The target is an exonuclease domain-containing protein, of which the sequence here may be a single domain. The binder is a nanobody of 118 residues.

Target sequence: MIVADIEATGLDPKKHSILSIGAVELEHPERQFYGECRMWEGASIMSDALEVNGFTRQECTDPKKHSLEELMQLFLHWINQCEEKTLAGHNVSFDRDFMNDSFARAHIGWHFPYRTLDLHTMAYMDATKRSIAIPHKNERTDLSLDAILSYLGLPEEPKPHIGINGAKYEAEAFSRLLYGKNLLPEFEKYPINHPE

Starting nanobody: QVQLQESGGGLVQAGGSLRLSCAASGTTSGIQYTGWYRQAPGKEREFVATIFNDGSTLYADSVKGRFTISRDNAKNTVYLQMNSLKPEDTAVYYCAVNLLDVRRYLYWGQGTQVTVSS

Predicted complex (target, then binder):
């Protein structure tokens, strides 16, 4: 299971670029990936996206960062060393669509399969089985990553969303939901509540 | 902070060999991979080779079979062995490391010149 989290310049992979990829292999959590790139030539920036992820417009074009092609080649190499390659994360279809578009732009003949493991779905199932009320907003579930972390007794993801933190927090959440176990050392101090 | 020092560049005839070194000092914990890049005059920087923490390697197609990347963990040094050098390999060679921190970008060395004469 590859738990991945991206940051991007917007919401549409055909218009906007990946800026960063963070990933953790759940079965071997010491295997971690983090990389940043400058946006692909011709990509657009949504100002609201940068406010959320904390990247600056200057960082989006920084020549000291990888090109998109370099980032995707390094990431694929890391993926190929993983024993199990099922993509996972919070609302992970967003990440899959961006990453698969980026593989195609990089002229890489590989992509993630359609099927994914979504943390939102797993949290929904766990809360339902425990008869715990699921928060709603606008007549929909409101299981943000921070809501799921709070549900599990974990701290909120640090803001702004930078570095590998998103992937690490998501991986810890997966381990607690799937196995009732702490995964990463930095989360050992947070108790695990086992349902009876 | 990490600091990188490249060495081993110079002038060599076509068909010759050079070994580049990239010595890392300072806070080197959390290095995920070390890569070599090159930039010829008037061209964009291009990828050459990368070595990952697990010892696996990735090469640009233009250097496969001629260049070998390796690491000495005791010395915090990454090497690029360049064999069968061609005039088109002439460039400034840079090493770069990626650190796994809260927010990280590539840390770059100052570069070392490689000149391959015909």
């Amino acid at each position: 299971m590859i738990v991945a989290d991206i940051e991007a310049t917007g919401l549409d992979p055909k218009k906007h670029s990946i800026l960063s990829i963070g990933a953790v292999e759940l079965e071997h959590p010491e295997r971690q990936f983090y990389g940043e790139c400058r946006m692909w030539e011709g990509a657009s920036i949504m100002s609201d996206a940068l406010e959320v992820n904390g990247f600056t417009r200057q960082e989006c074009t920084d020549p000291k960062k990888h090109s998109l092609e370099e980032l995707m080649q390094l990431f694929l190499h890391w993926i190929n060393q993983c024993e199990e390659k099922t993509l996972a994360g919070h609302n992970v279809s967003f990440d899959r669509d961006f990453m698969n578009d980026s593989f195609a732009r990089a002229h890489i003949g590989w992509h993630f399969p359609y099927r994914t493991l979504d943390l939102h779905t797993m949290a929904y199932m766990d809360a339902t089985k425990r008869s715990i009320a699921i928060p709603h907003k606008n007549e929909r579930t409101d299981l943000s990553l921070d809501a799921i972390l709070s549900y599990l007794g974990l701290p909120e993801e640090p803001k702004p969303h930078i570095g590998i933190n998103g992937a690490k927090y998501e991986a810890e959440a997966f381990s607690r939901l799937l196995y009732g176990k702490n995964l990463l050392p930095e989360f050992e101090k947070y108790p695990i509540n086992h349902p009876e | 902070q990490v600091q990188l020092q490249e060495s081993g560049g110079g002038l060599v005839q076509a068909g010759g060999s050079l070994r580049l070194s990239c010595a890392a000092s300072g806070t080197t914990s959390g290095i995920q991979y070390t890569g070599w890049y090159r930039q010829a005059p008037g061209k964009e920087r291009e990828f050459v080779a990368t070595i990952f923490n697990d010892g696996s390697t990735l090469y640009a197609d233009s250097v496969k079979g001629r260049f070998t990347i390796s690491r000495d963990n005791a010395k915090n040094t990454v090497y690029l062995q360049m064999n069968s050098l061609k005039p088109e390999d002439t460039a400034v060679y840079y090493c770069a490391v990626n650190l796994l921190d809260v927010r990280r970008y590539l840390y770059w060395g100052q570069g070392t010149q490689v000149t391959v004469s015909s």

Residues are numbered sequentially along each chain, not by an antibody scheme. The site includes a target strand from Gln32 to Glu36, a helical face bearing Gln73, Leu74 and His77, and the stretches around His66 and Ile164. All structures and binding changes here are computed predictions, not measurements. Each variant is built on, and compared with, the best design so far, called the incumbent.

Q: Is predicted binding diminished with phenylalanine in place of the binder's Leu58?

A: Yes, greatly. In CDR2, Leu58 rests against the target's Gln73, Leu74 and His77. Phenylalanine loses Leu74, and the binder's framework Arg45 loses its hydrogen bond to the backbone of target Pro63. A rigid ring probably fits this helical face less well than a branched chain does.

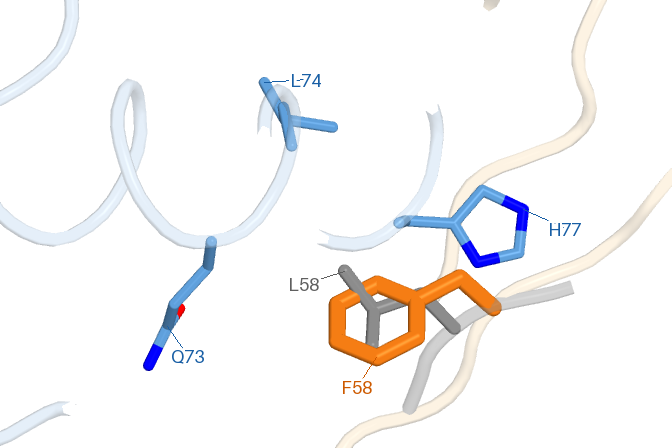
Phenylalanine in place of Leu58 near Gln73, Leu74 and His77, with the old side chain gray, the new one orange and target residues blue. These views use one predicted model apiece and draw its polar contacts as dashes; the description keeps to bonds found in a majority of the models.

Q: Would you keep or drop a variant with tyrosine in place of the binder's Leu99?

A: Either way; predicted binding hardly shifts, so the incumbent stays. This CDR3 leucine has no consistent partner, and tyrosine only grazes the target's Tyr34. Binder Tyr33 and Leu100 gain packing on target His66 and Phe33, respectively, without evident benefit.

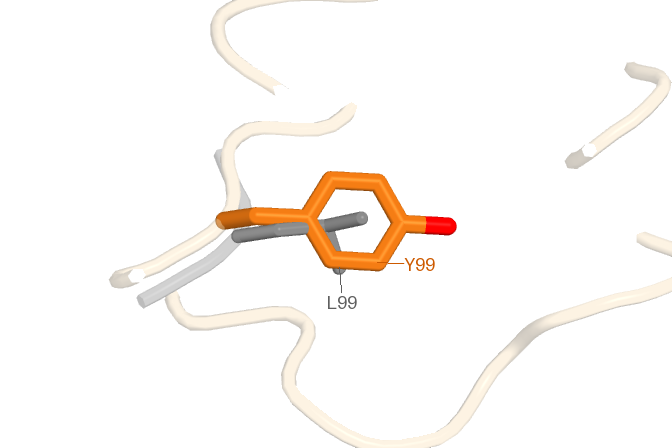
Tyrosine in place of Leu99, with no target residue close enough to draw.

Q: With aspartate in place of the binder's Thr57, is predicted binding stronger or weaker?

A: Neither; it is about equal, and the swap is not adopted. Both side chains merely brush the target's His77, which suggests that this CDR2 position is peripheral enough to tolerate a charge.

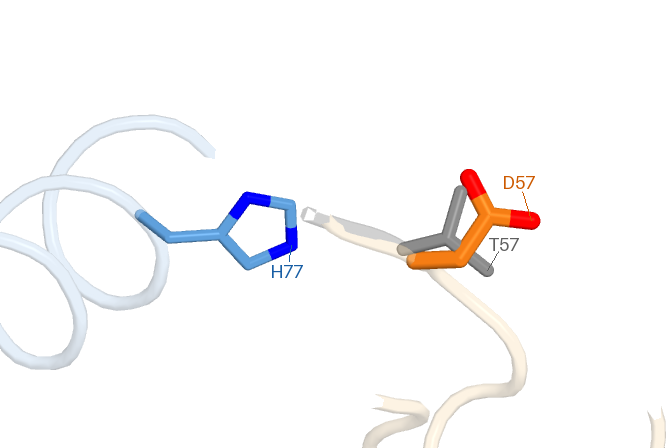
Aspartate in place of Thr57, beside target His77.

Q: How should a variant rank with tyrosine in place of the binder's Ser56, histidine in place of Leu58, valine in place of Leu100 and serine in place of Arg103?

A: Far below the incumbent in predicted binding. Ser56 had hydrogen-bonded to the target's His77, Leu58 had covered the same helix, and Leu100 had lain against target Gln32, Tyr34 and Ile164; Arg103 was marginal. The variant has no reliable docked arrangement, and the blame cannot be assigned to one swap.

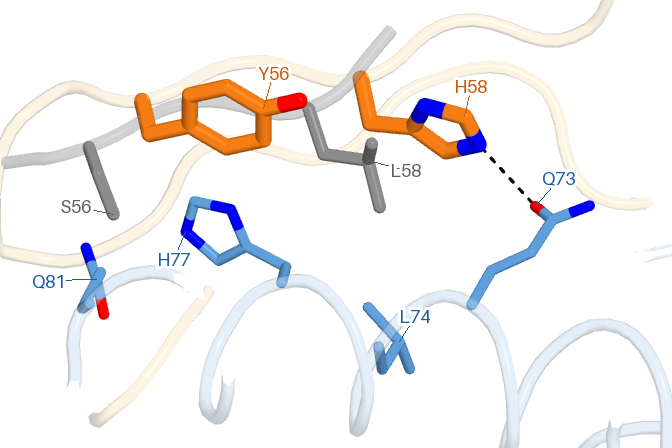
Histidine in place of Leu58 and tyrosine in place of Ser56, near target Gln73, Leu74, His77 and Gln81.

Q: Would one anticipate poorer binding with lysine in place of the binder's Gln32?

A: Yes, much weaker binding is anticipated. This CDR1 glutamine only skims the target's Gln32 and Phe33, yet with lysine the complex cannot be modelled with confidence. Such light contacts do not explain the loss, though a positive charge may be unwelcome beside the strand's aromatic rings.

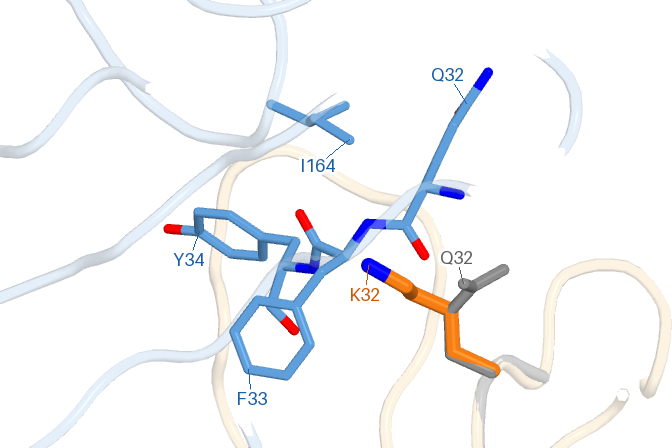
Lysine in place of binder Gln32, laid onto the earlier design's pose, near target Gln32, Phe33, Tyr34 and Ile164.

Q: If glycine in place of the binder's Leu100 were the only difference, would predicted binding remain the same?

A: No, it would fall sharply. Leu100 reaches from CDR3 to the target's Gln32, Tyr34 and Ile164, whereas glycine makes only glancing contact with Tyr34, Gly163 and Ile164. Binder Tyr105 gains a hydrogen bond to the backbone of target His66, but that apparently cannot replace the missing hydrophobic bulk.

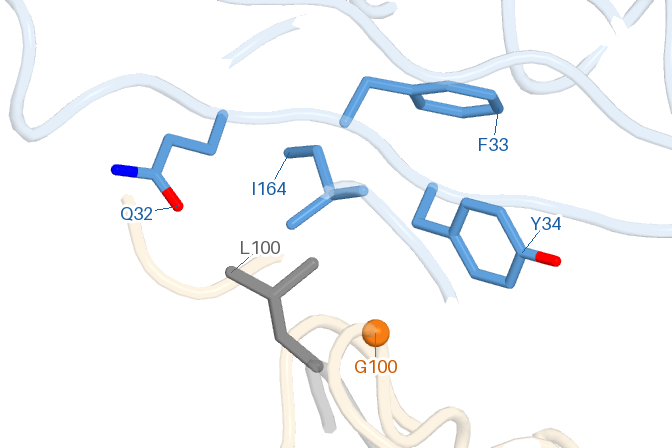
Glycine in place of Leu100, near target Gln32, Phe33, Tyr34 and Ile164.

Q: Is modelled binding diminished with aspartate in place of the binder's Asn98?

A: Yes, severely. Asn98, in CDR3, hydrogen-bonds to the backbone of the target's Tyr34. Aspartate gives this up and just grazes target His66, while binder Ser56 and Arg104 form bonds elsewhere. Asparagine's amide can donate a hydrogen bond and a charged carboxylate cannot, which may be the decisive difference.

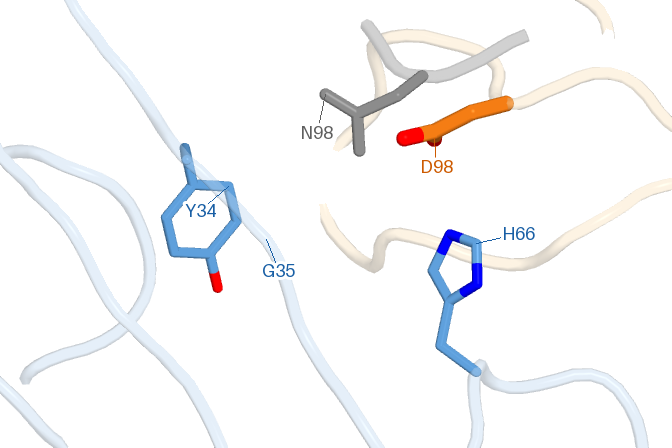
Aspartate in place of Asn98, near target Tyr34, Gly35 and His66.

Q: Would you keep or drop a variant with tyrosine in place of the binder's Leu99, asparagine in place of Asp101, glutamate in place of Val102 and asparagine in place of Arg104?

A: Keep it; predicted binding improves, and all four CDR3 swaps enter the incumbent. Positions 99, 101 and 104 previously had no stable partners. Now Tyr99 brushes the target's Tyr34, Asn101 its Ile164 and Lys168, and Asn104 its Tyr34 and Glu36. Glu102 trades valine's packing on target Ile162 for slight contact with Tyr34, and binder Leu100 gains target Phe33. These faint changes do not clearly explain the gain, and no single swap earns the credit; Tyr99 alone was neutral.

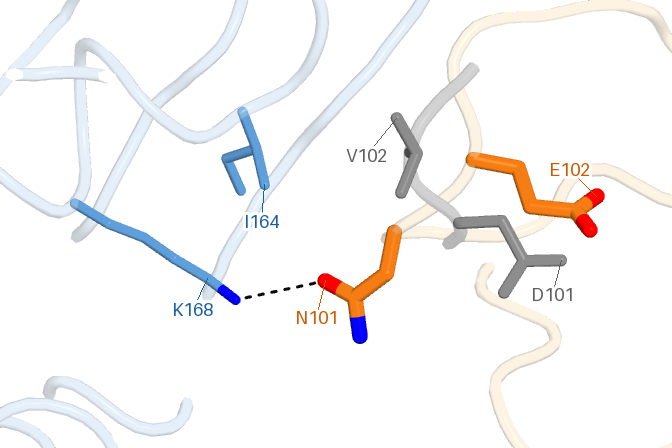
Glutamate in place of Val102 and asparagine in place of Asp101, with the old binder laid onto the new pose, near target Ile164 and Lys168.

Q: With leucine in place of the binder's Gln32, is predicted binding stronger or weaker?

A: Stronger, so leucine is carried forward. In the incumbent, this glutamine now lies against the target's Phe33 and Tyr34 and hydrogen-bonds to the Tyr34 backbone. Leucine keeps the packing without the bond. Together with the lysine result, this suggests that the aromatic patch prefers a nonpolar neighbor.

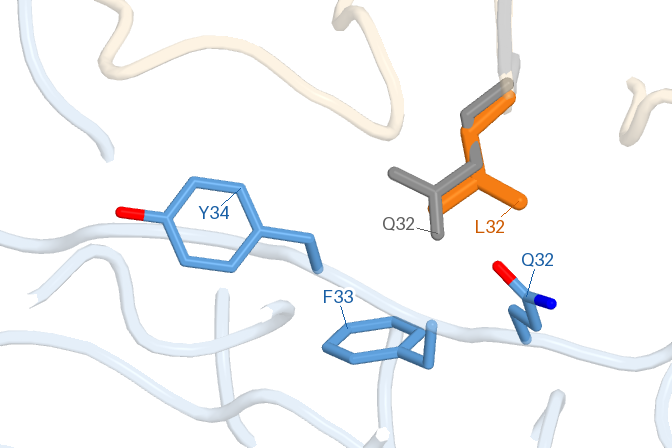
Leucine in place of binder Gln32, near target Gln32, Phe33 and Tyr34.

Q: How should a variant with tyrosine in place of the binder's Leu106 rank?

A: Below the incumbent in predicted binding. Leu106, late in CDR3, sits against the target's Lys65 and His66. Tyrosine keeps His66 and hydrogen-bonds to it, but loses Lys65. Binder Phe47 gains packing on target Glu70, while binder Arg45 loses its bond to the target's Pro63 backbone. The larger side chain may nudge the nanobody out of position.

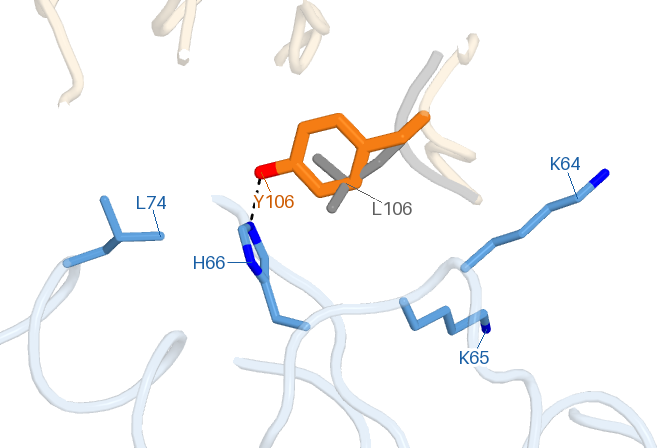
Tyrosine in place of Leu106, near target Lys64, Lys65, His66 and Leu74.

Q: Would one anticipate poorer binding with arginine in place of the binder's Leu106?

A: Yes, far weaker binding is expected. Arginine retains leucine's packing on the target's His66, hydrogen-bonds to the Lys64 and Lys65 backbone, and forms a salt bridge with Glu70. However, binder Arg103 loses its salt bridges to target Glu36 and Glu59. As with tyrosine, new polar bonds here seem to come at the expense of the fit elsewhere.

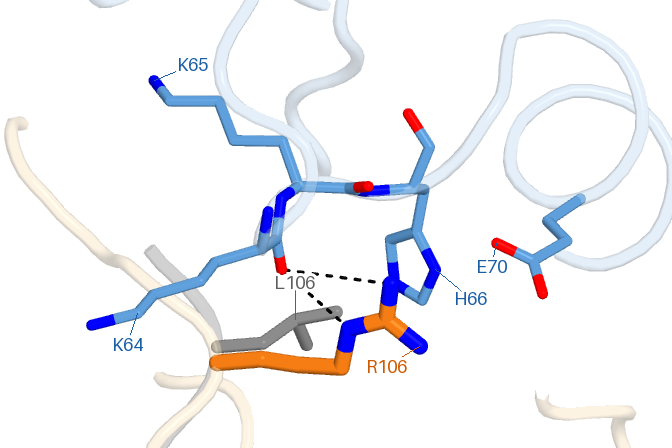
Arginine in place of Leu106, near target Lys64, Lys65, His66 and Glu70.

Q: With isoleucine in place of the binder's Thr50, tyrosine in place of Phe52, phenylalanine in place of Leu58 and proline in place of Leu100, would predicted binding remain the same?

A: No, it would drop steeply, and no dependable complex emerges. The original CDR2 residues together covered the target's Phe33, Leu74 and His77, while Leu100 met its Gln32 and Phe33. Phe58 was already harmful alone in the starting design, but this variant cannot separate the swaps.

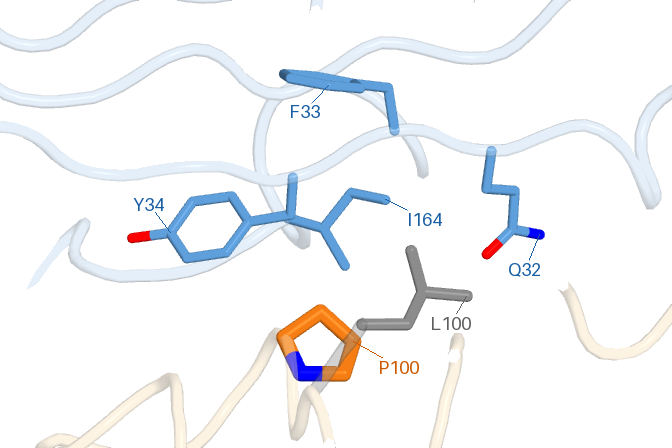
Proline in place of Leu100, near target Gln32, Phe33, Tyr34 and Ile164.

Q: Is predicted binding diminished with histidine in place of the binder's Phe52?

A: Yes, drastically. Phe52, in CDR2, spans the target's Phe33, Leu74 and His77, linking strand and helix. With histidine, the nanobody's placement becomes uncertain. The smaller, more polar ring probably covers this largely hydrophobic surface poorly.

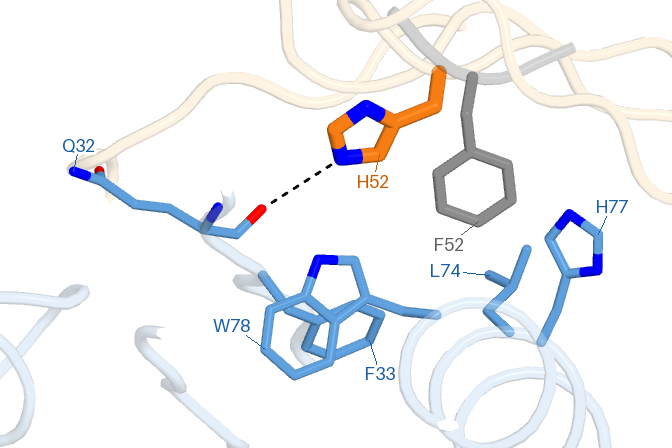
Histidine in place of Phe52, near target Gln32, Phe33, Leu74, His77 and Trp78.

Q: Would you keep or drop a variant with histidine in place of the binder's Leu58?

A: Drop it; predicted binding suffers badly. Leu58 now packs only against the target's His77, yet histidine leaves the model without a trustworthy docking. Both rings tried here fare poorly, pointing to a preference for leucine's aliphatic shape.

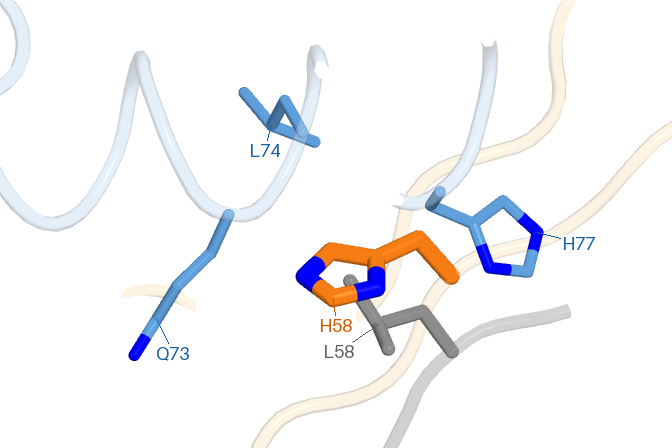
Histidine in place of Leu58, near target Gln73, Leu74 and His77.

Q: With serine in place of the binder's Tyr105, is predicted binding stronger or weaker?

A: Stronger, and serine joins the incumbent. The CDR3 tyrosine lay against the target's Glu59 and Lys65 and hydrogen-bonded to Glu59. Serine sits against target Tyr34 instead, and binder Asn104 now hydrogen-bonds to both Glu59 and Lys65. Binder Leu100 regains Tyr34, although Arg103 lets go of target Glu36 and Ile162. A small side chain plausibly gives the loop room to settle.

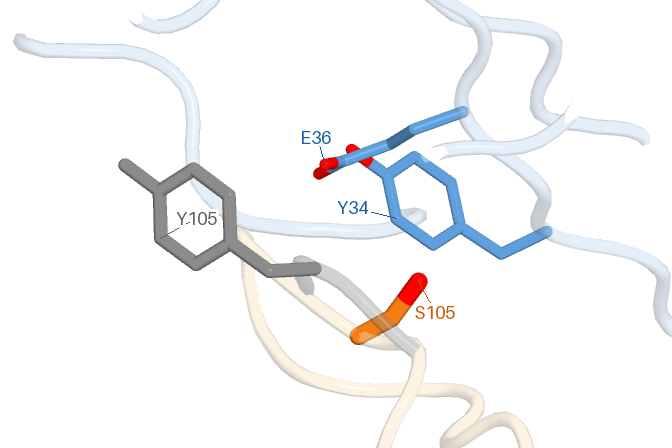
Serine in place of Tyr105, with the old binder laid onto the new pose, near target Tyr34 and Glu36.

Q: How should a variant with tyrosine in place of the binder's Phe52 rank?

A: Level with the incumbent in predicted binding, so phenylalanine stays. Tyrosine keeps the target's His77 and exchanges packing on Phe33 and Leu74 for a hydrogen bond to the Leu74 backbone. Given the histidine result, a six-membered aromatic ring seems to be what matters.

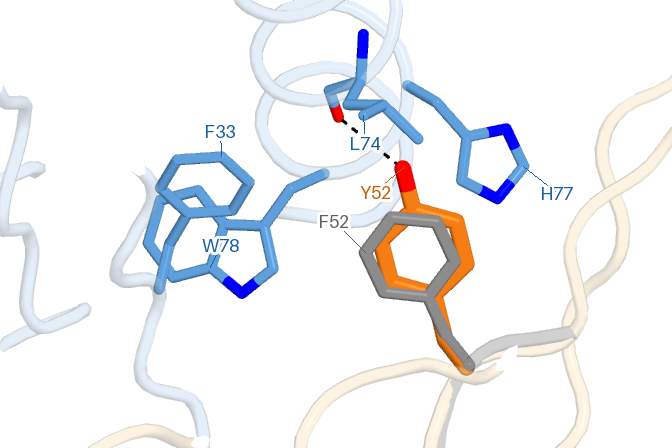
Tyrosine in place of Phe52, near target Phe33, Leu74, His77 and Trp78.

Q: Would one anticipate poorer binding with aspartate in place of the binder's Ser56, proline in place of Leu100, tyrosine in place of Ser105 and methionine in place of Leu106?

A: Yes, much poorer binding is predicted. Asp56 lacks serine's hydrogen bond to the target's His77 and its packing on Gln81. Pro100 no longer reaches target Ile164, and Met106 loses target Lys65 while scarcely meeting His66. Tyr105 spreads along the target strand from Tyr34 to Glu36, but undoes an earlier favorable swap. Binder Tyr33 also loses its bond to His66, which binder Tyr37 takes up. Any of these changes could contribute.

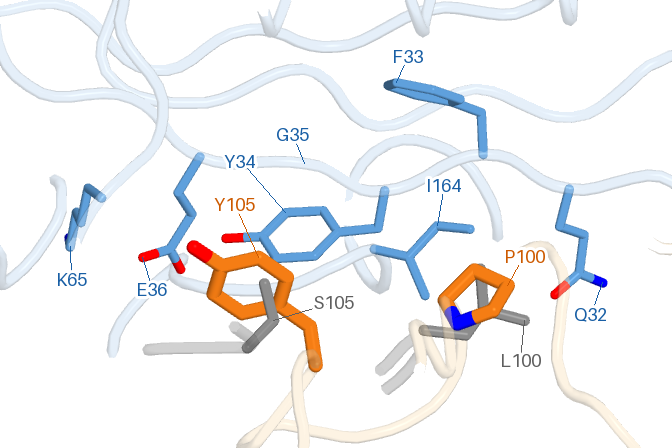
Proline in place of Leu100 and tyrosine in place of Ser105, near target residues including Phe33, Tyr34, Glu36 and Ile164.

Q: If asparagine in place of the binder's Arg103 were the only difference, would predicted binding remain the same?

A: Yes, about the same, and arginine stays. This CDR3 arginine forms a salt bridge with the target's Glu59, hydrogen-bonds to the Gly54 backbone and leans on Phe55. Asparagine keeps Phe55, adds Ile162, and hydrogen-bonds to Tyr34 and the Gly163 backbone instead. The two arrangements appear roughly interchangeable.

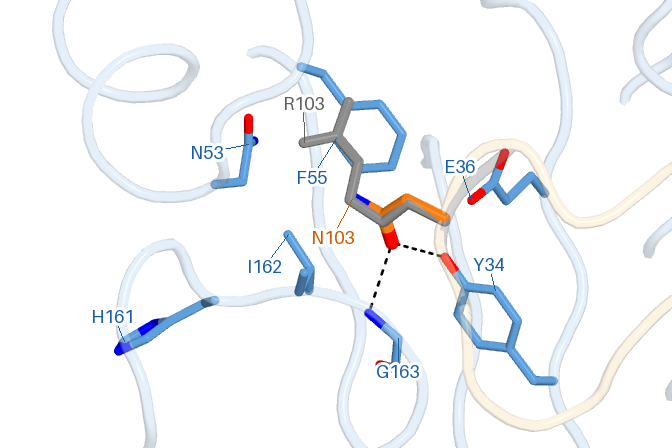
Asparagine in place of Arg103, near target residues including Tyr34, Phe55, Ile162 and Gly163.

The best design overall carries the binder swaps Leu32, Tyr99, Asn101, Glu102, Asn104 and Ser105. Its predicted binding is far better than the starting nanobody's, and its interface is modelled with confidence.

Final nanobody: QVQLQESGGGLVQAGGSLRLSCAASGTTSGILYTGWYRQAPGKEREFVATIFNDGSTLYADSVKGRFTISRDNAKNTVYLQMNSLKPEDTAVYYCAVNYLNERNSLYWGQGTQVTVSS

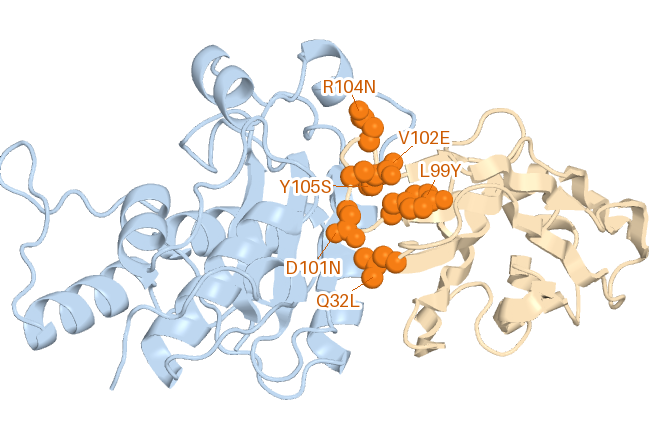
The whole final complex, with the target pale blue, the binder pale orange and side chains that differ from the start as orange spheres.

For this target, the predictions favor nonpolar cover over the strand and the neighboring helix. That means binder leucines at 32 and 100 against the target's Phe33 and Tyr34, phenylalanine or tyrosine at binder position 52, and leucine at 58 against target His77. They also favor binder Leu106 against target Lys65 and His66, and binder Asn98 bonded to the target's Tyr34 backbone.

Elsewhere in CDR3, the models prefer a small serine at 105, beside an Asn104 that bonds to target Glu59 and Lys65. Binder positions 57, 99 and 103 tolerate the single swaps tried. On these predictions, avoid lysine at 32, histidine at 52, rings at 58, aspartate at 98, glycine at 100, and tyrosine or arginine at 106, where added polar bonds do not make up for losing leucine.